# A nanobody against the putative transcriptional regulatory protein pdtaR

Target, from a Methylibium species: MTAYVVAGLAPERIKPVLDVALARFQHEEALRRELADARTQLSDRKLIDRAKGLLMSRQQLSEDEAYARLRKTAMDRGLRVAEVAQRLIDVADMLG

Starting nanobody, numbered sequentially along the chain: QVQLVESGGGLVQAGGSLRLSCTASGYIADADDTAWYRQAPGKERELVAAIILGDLILYADSVKGRFTISRDNTKNTVSLQMDSLKPEDTAVYYCNAVKYIRGSGSFDDFWGQGTQVTVSS

Folding the sequences together gives this model.
Amino acid sequence: MTAYVVAGLAPERIKPVLDVALARFQHEEALRRELADARTQLSDRKLIDRAKGLLMSRQQLSEDEAYARLRKTAMDRGLRVAEVAQRLIDVADMLG
Amino acid sequence: QVQLVESGGGLVQAGGSLRLSCTASGYIADADDTAWYRQAPGKERELVAAIILGDLILYADSVKGRFTISRDNTKNTVSLQMDSLKPEDTAVYYCNAVKYIRGSGSFDDFWGQGTQVTVSS
Repeated sequence: MTAYVVAGLAPERIKPVLDVALARFQHEEALRRELADARTQLSDRKLIDRAKGLLMSRQQLSEDEAYARLRKTAMDRGLRVAEVAQRLIDVADMLG
Repeated sequence: QVQLVESGGGLVQAGGSLRLSCTASGYIADADDTAWYRQAPGKERELVAAIILGDLILYADSVKGRFTISRDNTKNTVSLQMDSLKPEDTAVYYCNAVKYIRGSGSFDDFWGQGTQVTVSS
């Protein structure tokens, strides 16, 4: 028996407790979603920074030129810039 | 229906040259990225040269200055010109093509059957 109504404790006294619990749960779910989004954005920034560095050092591009290449490729292929960055990093790692 | 076909391998004397070709057909004919890998007996497959990010060309340090990768989009062909060949270049060479699936971050990865390159000393 997870729940029941006791004589003298009408539903109007139980409902506010359940409403608070639900609101708390919904708030926690929203916070979890925001944390996941922030982690993704941070991870993407790290990948893009590494990819720019690789382009700058290996292809002797400026930072602006490196980012422009990543962005153009992402647009042309329907990818996120971080996905293009990851591809470059993976290829560079395979080259040693 | 989808095929990558390598050709141009063979036996060559050290210091010599070979040109490998890879022709793509079907779905992969307009691949986003192309590459050549090689695998010597008893070793792991290694990346040799790649064309990625549209037109960015990258080489392994061991072949830089000796090998040249190029793509002919009118023939859907990727070539690897190999000059100043050394015995350590002996391997099976594989053509690789990658096509990104729009909006998913996933990609399809295709490989040829390989062509043997043997460099005698």

Every structure and binding outcome described here is a computational prediction, not a measurement.

## The CDR loops and the target's helices

The first variant makes two replacements in the nanobody, Ala31Arg and Asp55Glu. Ala31 has no stable contact, while Asp55 forms a salt bridge with the target's Arg69. The pair is predicted to make the nanobody bind worse. The pose moves, both new side chains meet the target's Arg77, and the binder's Asp32 loses its bridge there. Glu55 also lands near the target's Asp76, where repulsion may contribute. The starting sequence remains the working design.

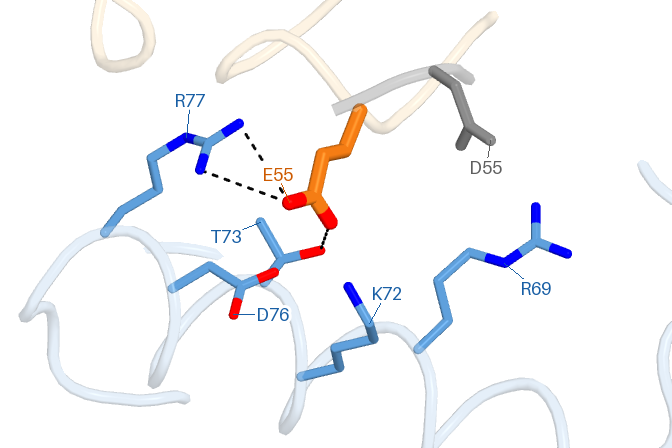
Asp55Glu, old side chain gray and new orange, with target Arg69, Lys72, Thr73, Asp76 and Arg77 in blue. Only one of the repeated predictions is pictured each time, with dashes for its possible hydrogen bonds; only those that persist from model to model count as bonds in the text.

Asp55Trp removes that same Arg69 bridge, and Ser104Thr alters a CDR3 residue that grazes the target's Glu83. The computed verdict is neutral, so neither is kept. Trp55 lies against the target's Leu55 and Arg69 and hydrogen-bonds to Thr73, perhaps offsetting the lost charge pair. Thr104 makes no lasting contact.

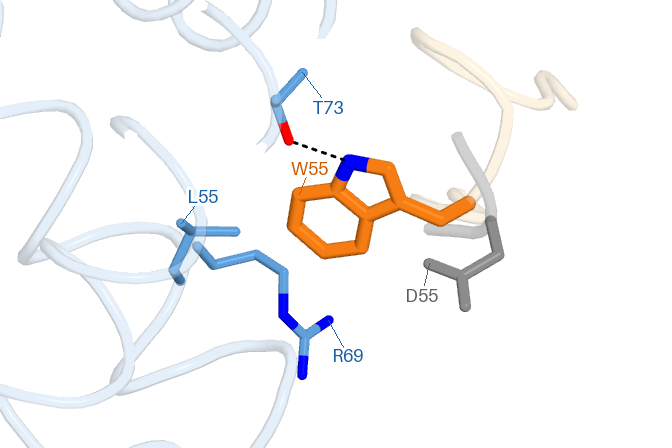
Asp55Trp with target Leu55, Arg69 and Thr73.

Leu56Ala and Leu58Arg change two CDR2 leucines, the first resting on the target's Leu55 and Gln59, the second on its Val91 and Leu95. Predicted affinity worsens greatly, and no reliable pose emerges. Shrinking one greasy side chain and charging the other probably undermines the hydrophobic contact.

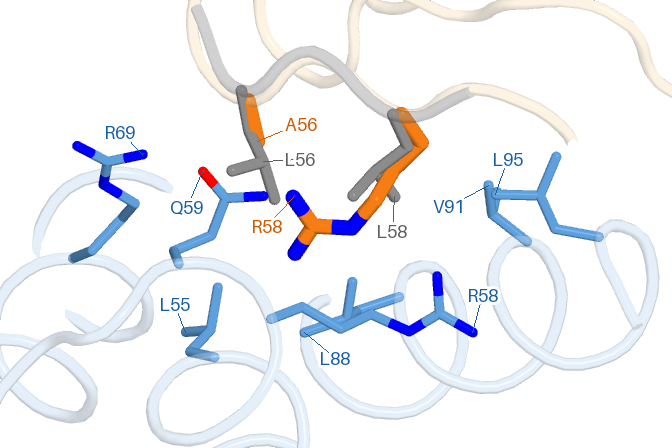
Leu56Ala and Leu58Arg laid onto the earlier pose, with target Leu55, Gln59, Val91 and Leu95.

Next come Asp33Trp and Arg102Gln. Asp33 pairs with the target's Arg87, and Arg102 leans on its Arg77. This variant's modelled affinity decreases. In a shifted pose, Trp33 covers the target's Arg87 and Val91, while Gln102 loses contact. The added packing may not repay the missing salt bridge.

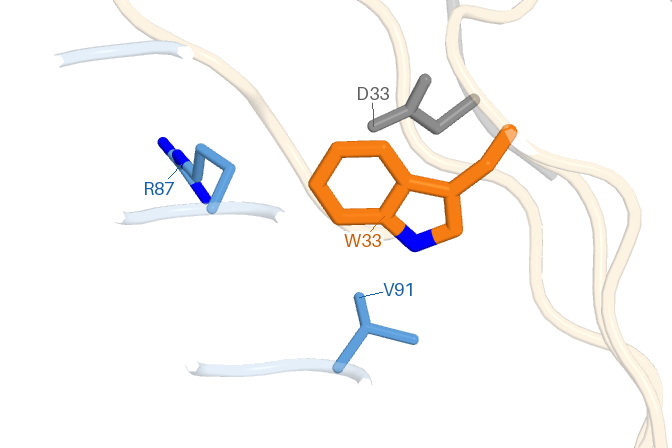
Asp33Trp with target Arg87 and Val91.

Leu56Ile and Leu58Ile return to the leucines that meet the target's Leu55, Gln59, Val91 and Leu95. Judged against the working design, they confer much weaker predicted binding. The complex cannot be placed with confidence. Isoleucine is just as hydrophobic but branches nearer the backbone, so shape seems to matter at one or both positions.

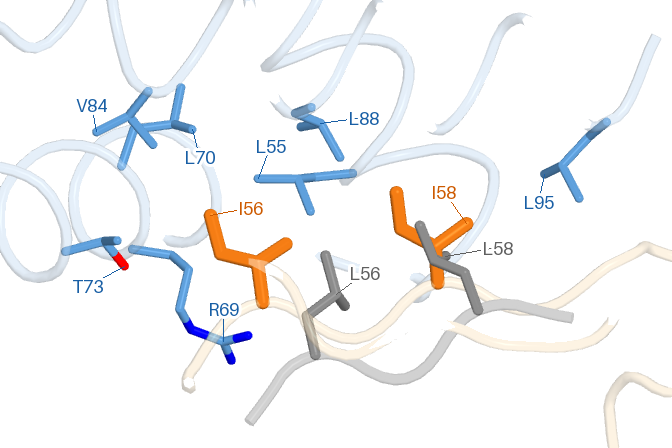
Leu56Ile and Leu58Ile with target Leu55, Val84, Leu88 and Leu95.

Asp32Glu lengthens a residue that holds the target's Arg77 by a salt bridge and a backbone hydrogen bond. It comes with Leu56Ile, at the contact with the target's Leu55 and Gln59. Together they make the nanobody bind worse in the model. Glu32 disengages and Ile56 only brushes the target's Arg69 and Leu88, so either could be responsible.

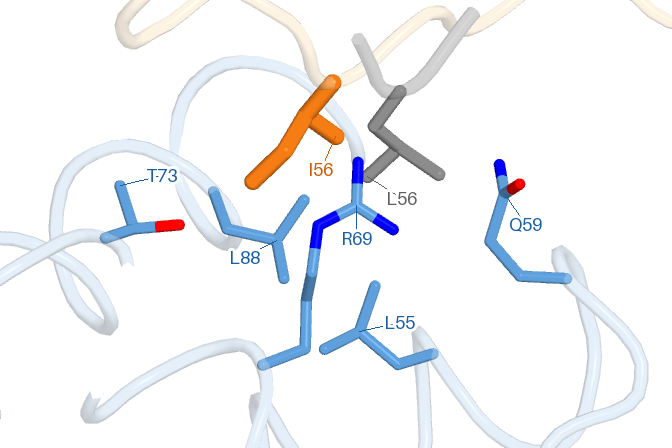
Leu56Ile with target Leu55, Gln59, Arg69, Thr73 and Leu88.

## CDR3 and CDR1 around the target's Arg77 and Arg87

Tyr100Phe and Gly103Glu both fall in CDR3. Tyr100 lies on the target's Leu79 and Arg87, hydrogen-bonding to the latter, and Gly103 makes a backbone hydrogen bond with its Gly78. The predicted verdict is a large loss, with no dependable pose. Removing the hydroxyl or crowding the glycine's backbone contact could each explain it.

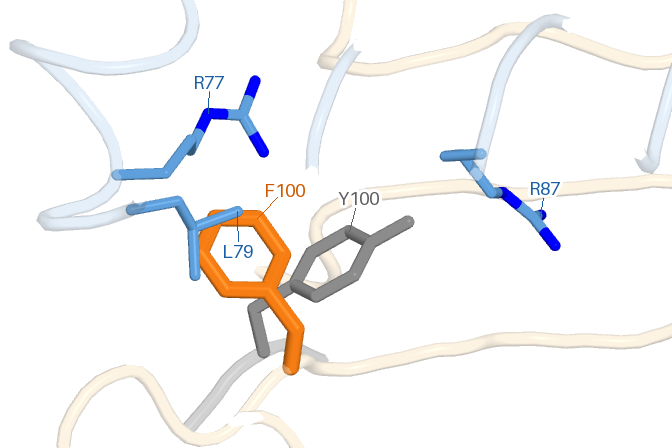
Tyr100Phe laid onto the earlier pose, with target Arg77, Leu79 and Arg87.

Asp32Thr and Asp33Asn neutralize the CDR1 partners of the target's Arg77 and Arg87. Expected affinity worsens sharply. No convincing pose remains, plausibly because these polar side chains can hydrogen-bond but cannot balance the arginines' charge.

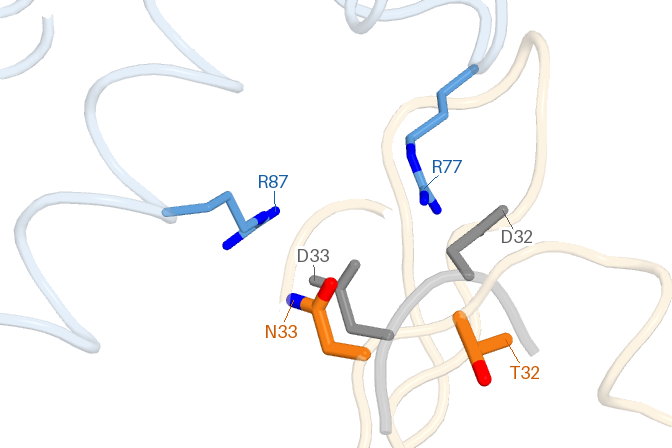
Asp32Thr and Asp33Asn with target Arg77 and Arg87.

Tyr100Asn and Gly103Pro revisit the tyrosine on the target's Leu79 and Arg87 and the glycine bonded to its Gly78. The variant's computed affinity decreases. Asn100 hardly reaches Arg87, and Pro103, which lacks a backbone NH, has no stable contact. Both losses probably count.

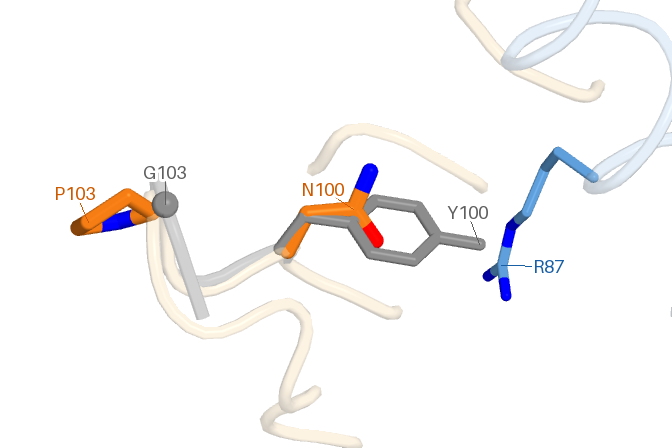
Tyr100Asn and Gly103Pro with target Arg87, the old binder laid onto the new pose.

Tyr59Arg changes a residue that skims the target's Leu95, and Tyr100Asp swaps the ring on its Leu79 and Arg87 for an acid. Relative to the working design, predicted binding is diminished. Asp100 does bridge to Arg87, and Arg59 makes a backbone hydrogen bond with the target's Arg58. But the pose shifts and the binder's Leu58 leaves Leu95, so the new bonds may come at the expense of packing.

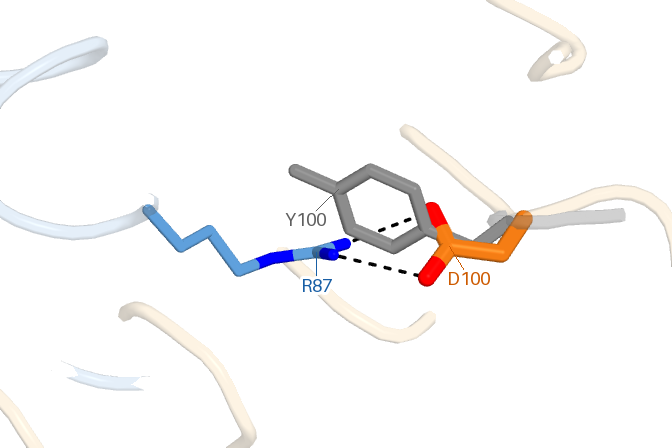
Tyr100Asp with target Arg87, the old binder laid onto the new pose.

## CDR2 and its neighbors along the helical face

Gly54Trp enlarges a residue just touching the target's Arg77, while Asp55Glu extends the partner of its Arg69. The nanobody is predicted to bind worse. Trp54 rests on Arg77, but Glu55 trades Arg69 for the target's Lys72 and again sits near Asp76. The binder's Leu56 also leaves the target's Leu55, suggesting a less favorable seating of the loop.

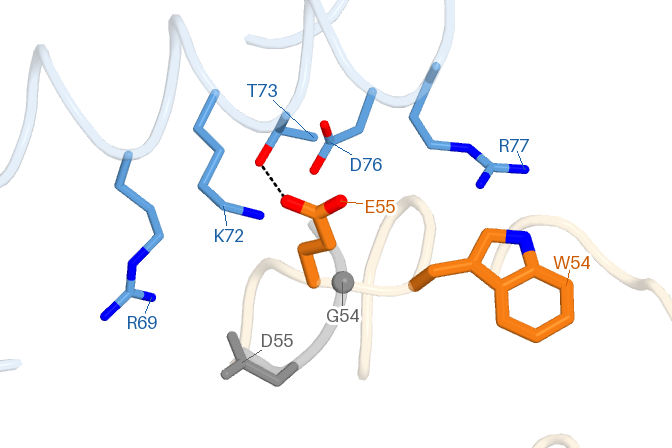
Gly54Trp and Asp55Glu with target Arg69, Lys72, Thr73, Asp76 and Arg77.

Ala31Arg, at a position with no stable contact, now accompanies Leu56Phe, where leucine meets the target's Leu55 and Gln59. The computed verdict is a gain, and this becomes the working design. Phe56 nestles among the target's Leu55, Arg69, Leu70, Thr73, Val84 and Leu88, apparently filling a largely hydrophobic pocket that leucine only edges. Arg31 lies on the target's Arg77 and makes a backbone hydrogen bond with Arg87, despite their like charges, while the binder's Asp32 loses its bridge. The ring is the likelier cause, though neither replacement is tested alone.

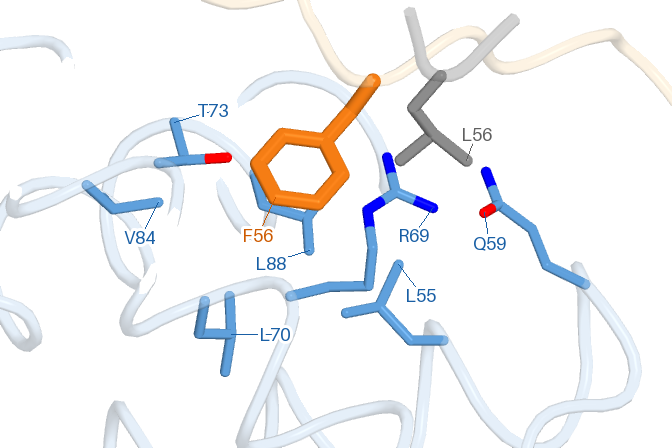
Leu56Phe with target Leu55, Arg69, Leu70, Thr73, Val84 and Leu88.

Ile52Asp and Ile57Pro follow. Ile52 sits on the target's Arg87, Leu88 and Val91, and Ile57 makes a backbone hydrogen bond with its Gln59. Modelled affinity worsens greatly, leaving no trustworthy pose. A charge probably suits that greasy patch poorly, and proline may disrupt the backbone bond.

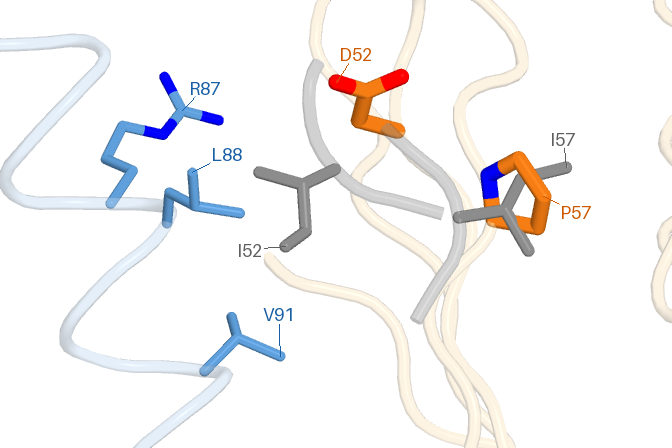
Ile52Asp and Ile57Pro laid onto the earlier pose, with target Arg87, Leu88 and Val91.

Ile52Met and Phe56Trp alter the contact with the target's Arg87, Leu88 and Val91 and the ring in the adjoining pocket. This variant's predicted affinity falls steeply, and its placement is uncertain. Both residues remain hydrophobic, so the larger ring or the longer methionine may simply not fit.

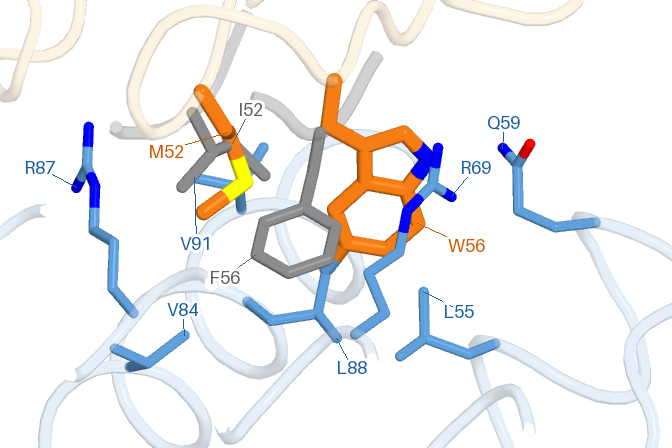
Ile52Met and Phe56Trp with target Leu55, Arg69, Val84, Arg87, Leu88 and Val91.

Ile52Thr makes the contact with the target's Leu88 and Val91 more polar. Its companion, Leu53Pro, changes a residue that touches the target's Thr73, Leu79, Val84 and Arg87 and makes a backbone hydrogen bond with Arg77. Against the working design, expected binding is far weaker. With no reliable pose, I can only suspect lost packing and a distorted loop.

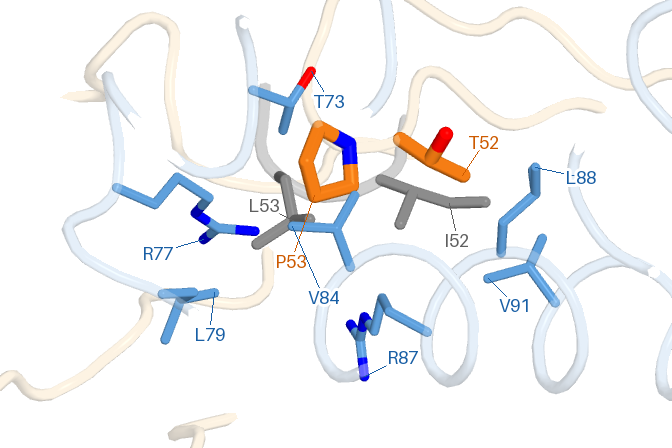
Ile52Thr and Leu53Pro with target Thr73, Arg77, Leu79, Val84, Leu88 and Val91.

## CDR1, CDR2 and the rim of the interface

Arg31Leu and Asp33Phe remove two charges, Arg31 from beside the target's Arg77 and Arg87, and Asp33 from its bridge with Arg87. They are predicted to make the nanobody bind much worse. Leu31 makes a backbone hydrogen bond with Arg77, and Phe33 meets the target's Val91. The pose shifts, with the binder's Asp32 bridging both arginines and its Ile52 leaving Arg87 and Leu88. As with tryptophan, a ring at 33 seems to unseat the binder.

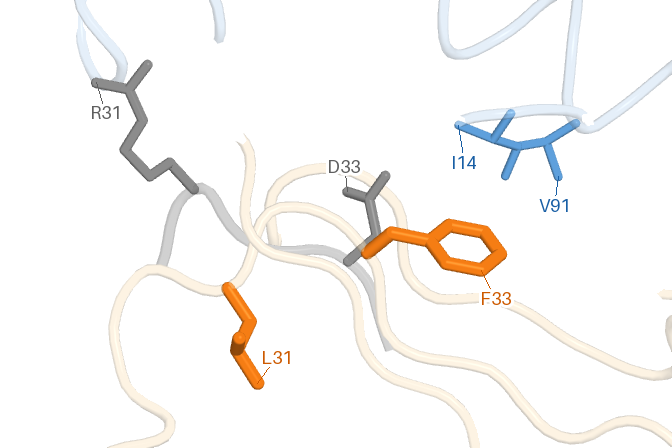
Arg31Leu and Asp33Phe with target Ile14 and Val91, the old binder laid onto the new pose.

Gly54Ala adds a methyl where glycine grazes the target's Arg77, and Ser106Arg changes a CDR3 residue with no stable contact. The modelled verdict is a gain, and both enter the working design. Ala54 still only grazes Arg77 and Arg106 finds no steady partner, so the contacts do not explain the result.

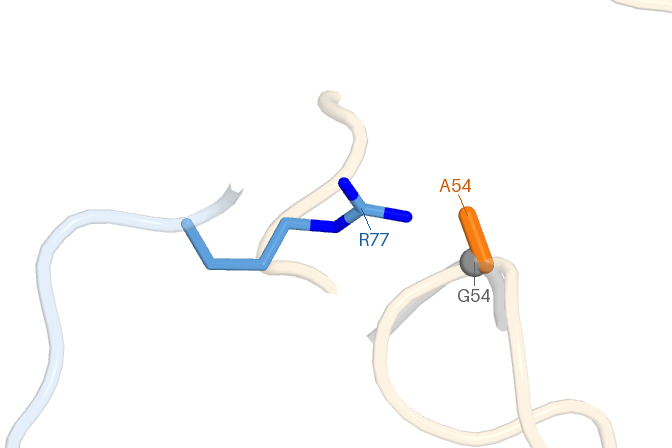
Gly54Ala with target Arg77.

Asp33Tyr removes the bridge to the target's Arg87, while Leu53Arg charges the side chain lying on its Thr73, Leu79, Val84 and Arg87. Predicted affinity worsens markedly, and no credible pose is found. Arginine probably fits badly on a greasy patch flanked by arginines, and losing the acid may compound that.

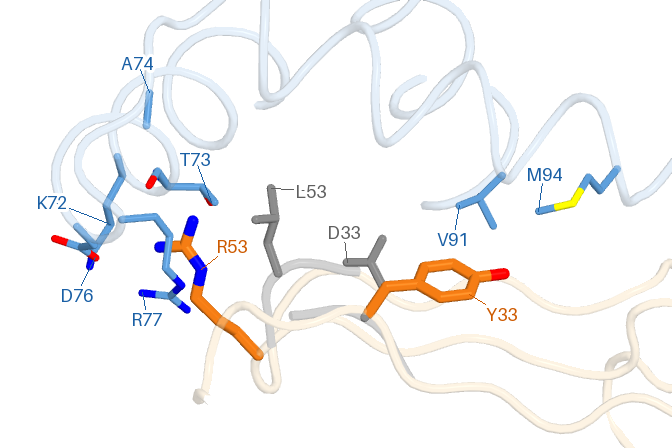
Asp33Tyr and Leu53Arg laid onto the earlier pose, with target Thr73, Arg77, Val91 and Met94.

Ile52Val trims the residue on the target's Arg87, Leu88 and Val91. Asp55Glu lengthens an acid that now bridges its Arg69 and hydrogen-bonds to Thr73. The variant's computed affinity increases, and both are kept. Val52 gives up Leu88 but holds the other two. Glu55 loses the Thr73 hydrogen bond but keeps the Arg69 bridge, without the approach to the target's Asp76 seen earlier. Its effect may depend on its neighbors, though the credit cannot be divided between these replacements.

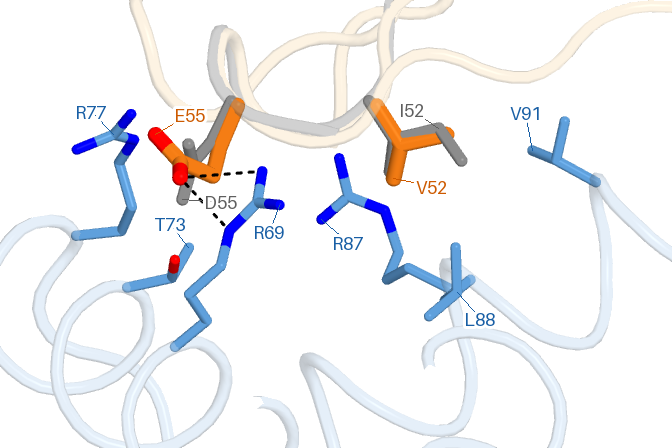
Ile52Val and Asp55Glu with target Arg69, Thr73, Arg77, Arg87, Leu88 and Val91.

## What this target wants

That last variant is the best overall, carrying Ala31Arg, Ile52Val, Gly54Ala, Asp55Glu, Leu56Phe and Ser106Arg. It is predicted to bind far better than the start, with a confidently modelled interface.

Final nanobody: QVQLVESGGGLVQAGGSLRLSCTASGYIADRDDTAWYRQAPGKERELVAAIVLAEFILYADSVKGRFTISRDNTKNTVSLQMDSLKPEDTAVYYCNAVKYIRGSGRFDDFWGQGTQVTVSS

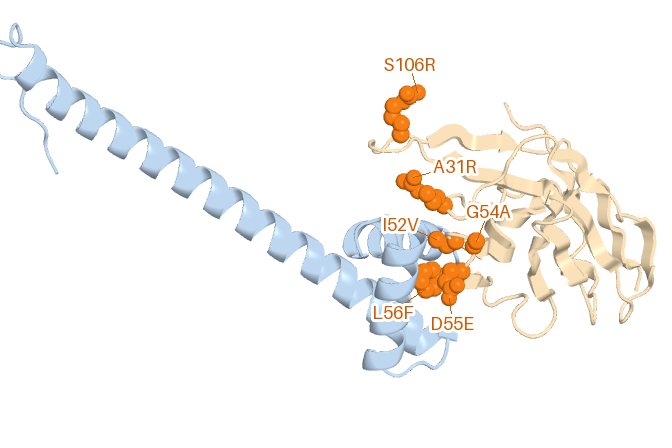
The final complex, target pale blue and nanobody pale orange, with side chains that differ from the start as orange spheres.

The predictions favor a closely fitted hydrophobic core built on CDR2. The binder's Phe56 fills the pocket around the target's Leu55, Leu70, Val84 and Leu88, and its Leu53 covers Leu79 and Val84. Valine or isoleucine at 52 meets the target's Val91, while the binder's Leu58 and framework Leu47 extend the packing toward the target's Met94 and Leu95.

Around that core, they favor acids at binder positions 33 and 55, facing the target's Arg87 and Arg69, and tyrosine at 100 against Arg87. The binder's Asp30, Arg31 and Leu53 hold the target's Arg77 through hydrogen bonds involving the backbone.

Since all replacements come in pairs, the cautions are inferences. The predictions disfavor charge or proline in the CDR2 core, aromatic rings at 33, loss of Tyr100, and an acid at 55 that strays toward the target's Asp76. They also disfavor alanine, isoleucine and tryptophan at 56, where both size and shape appear to matter.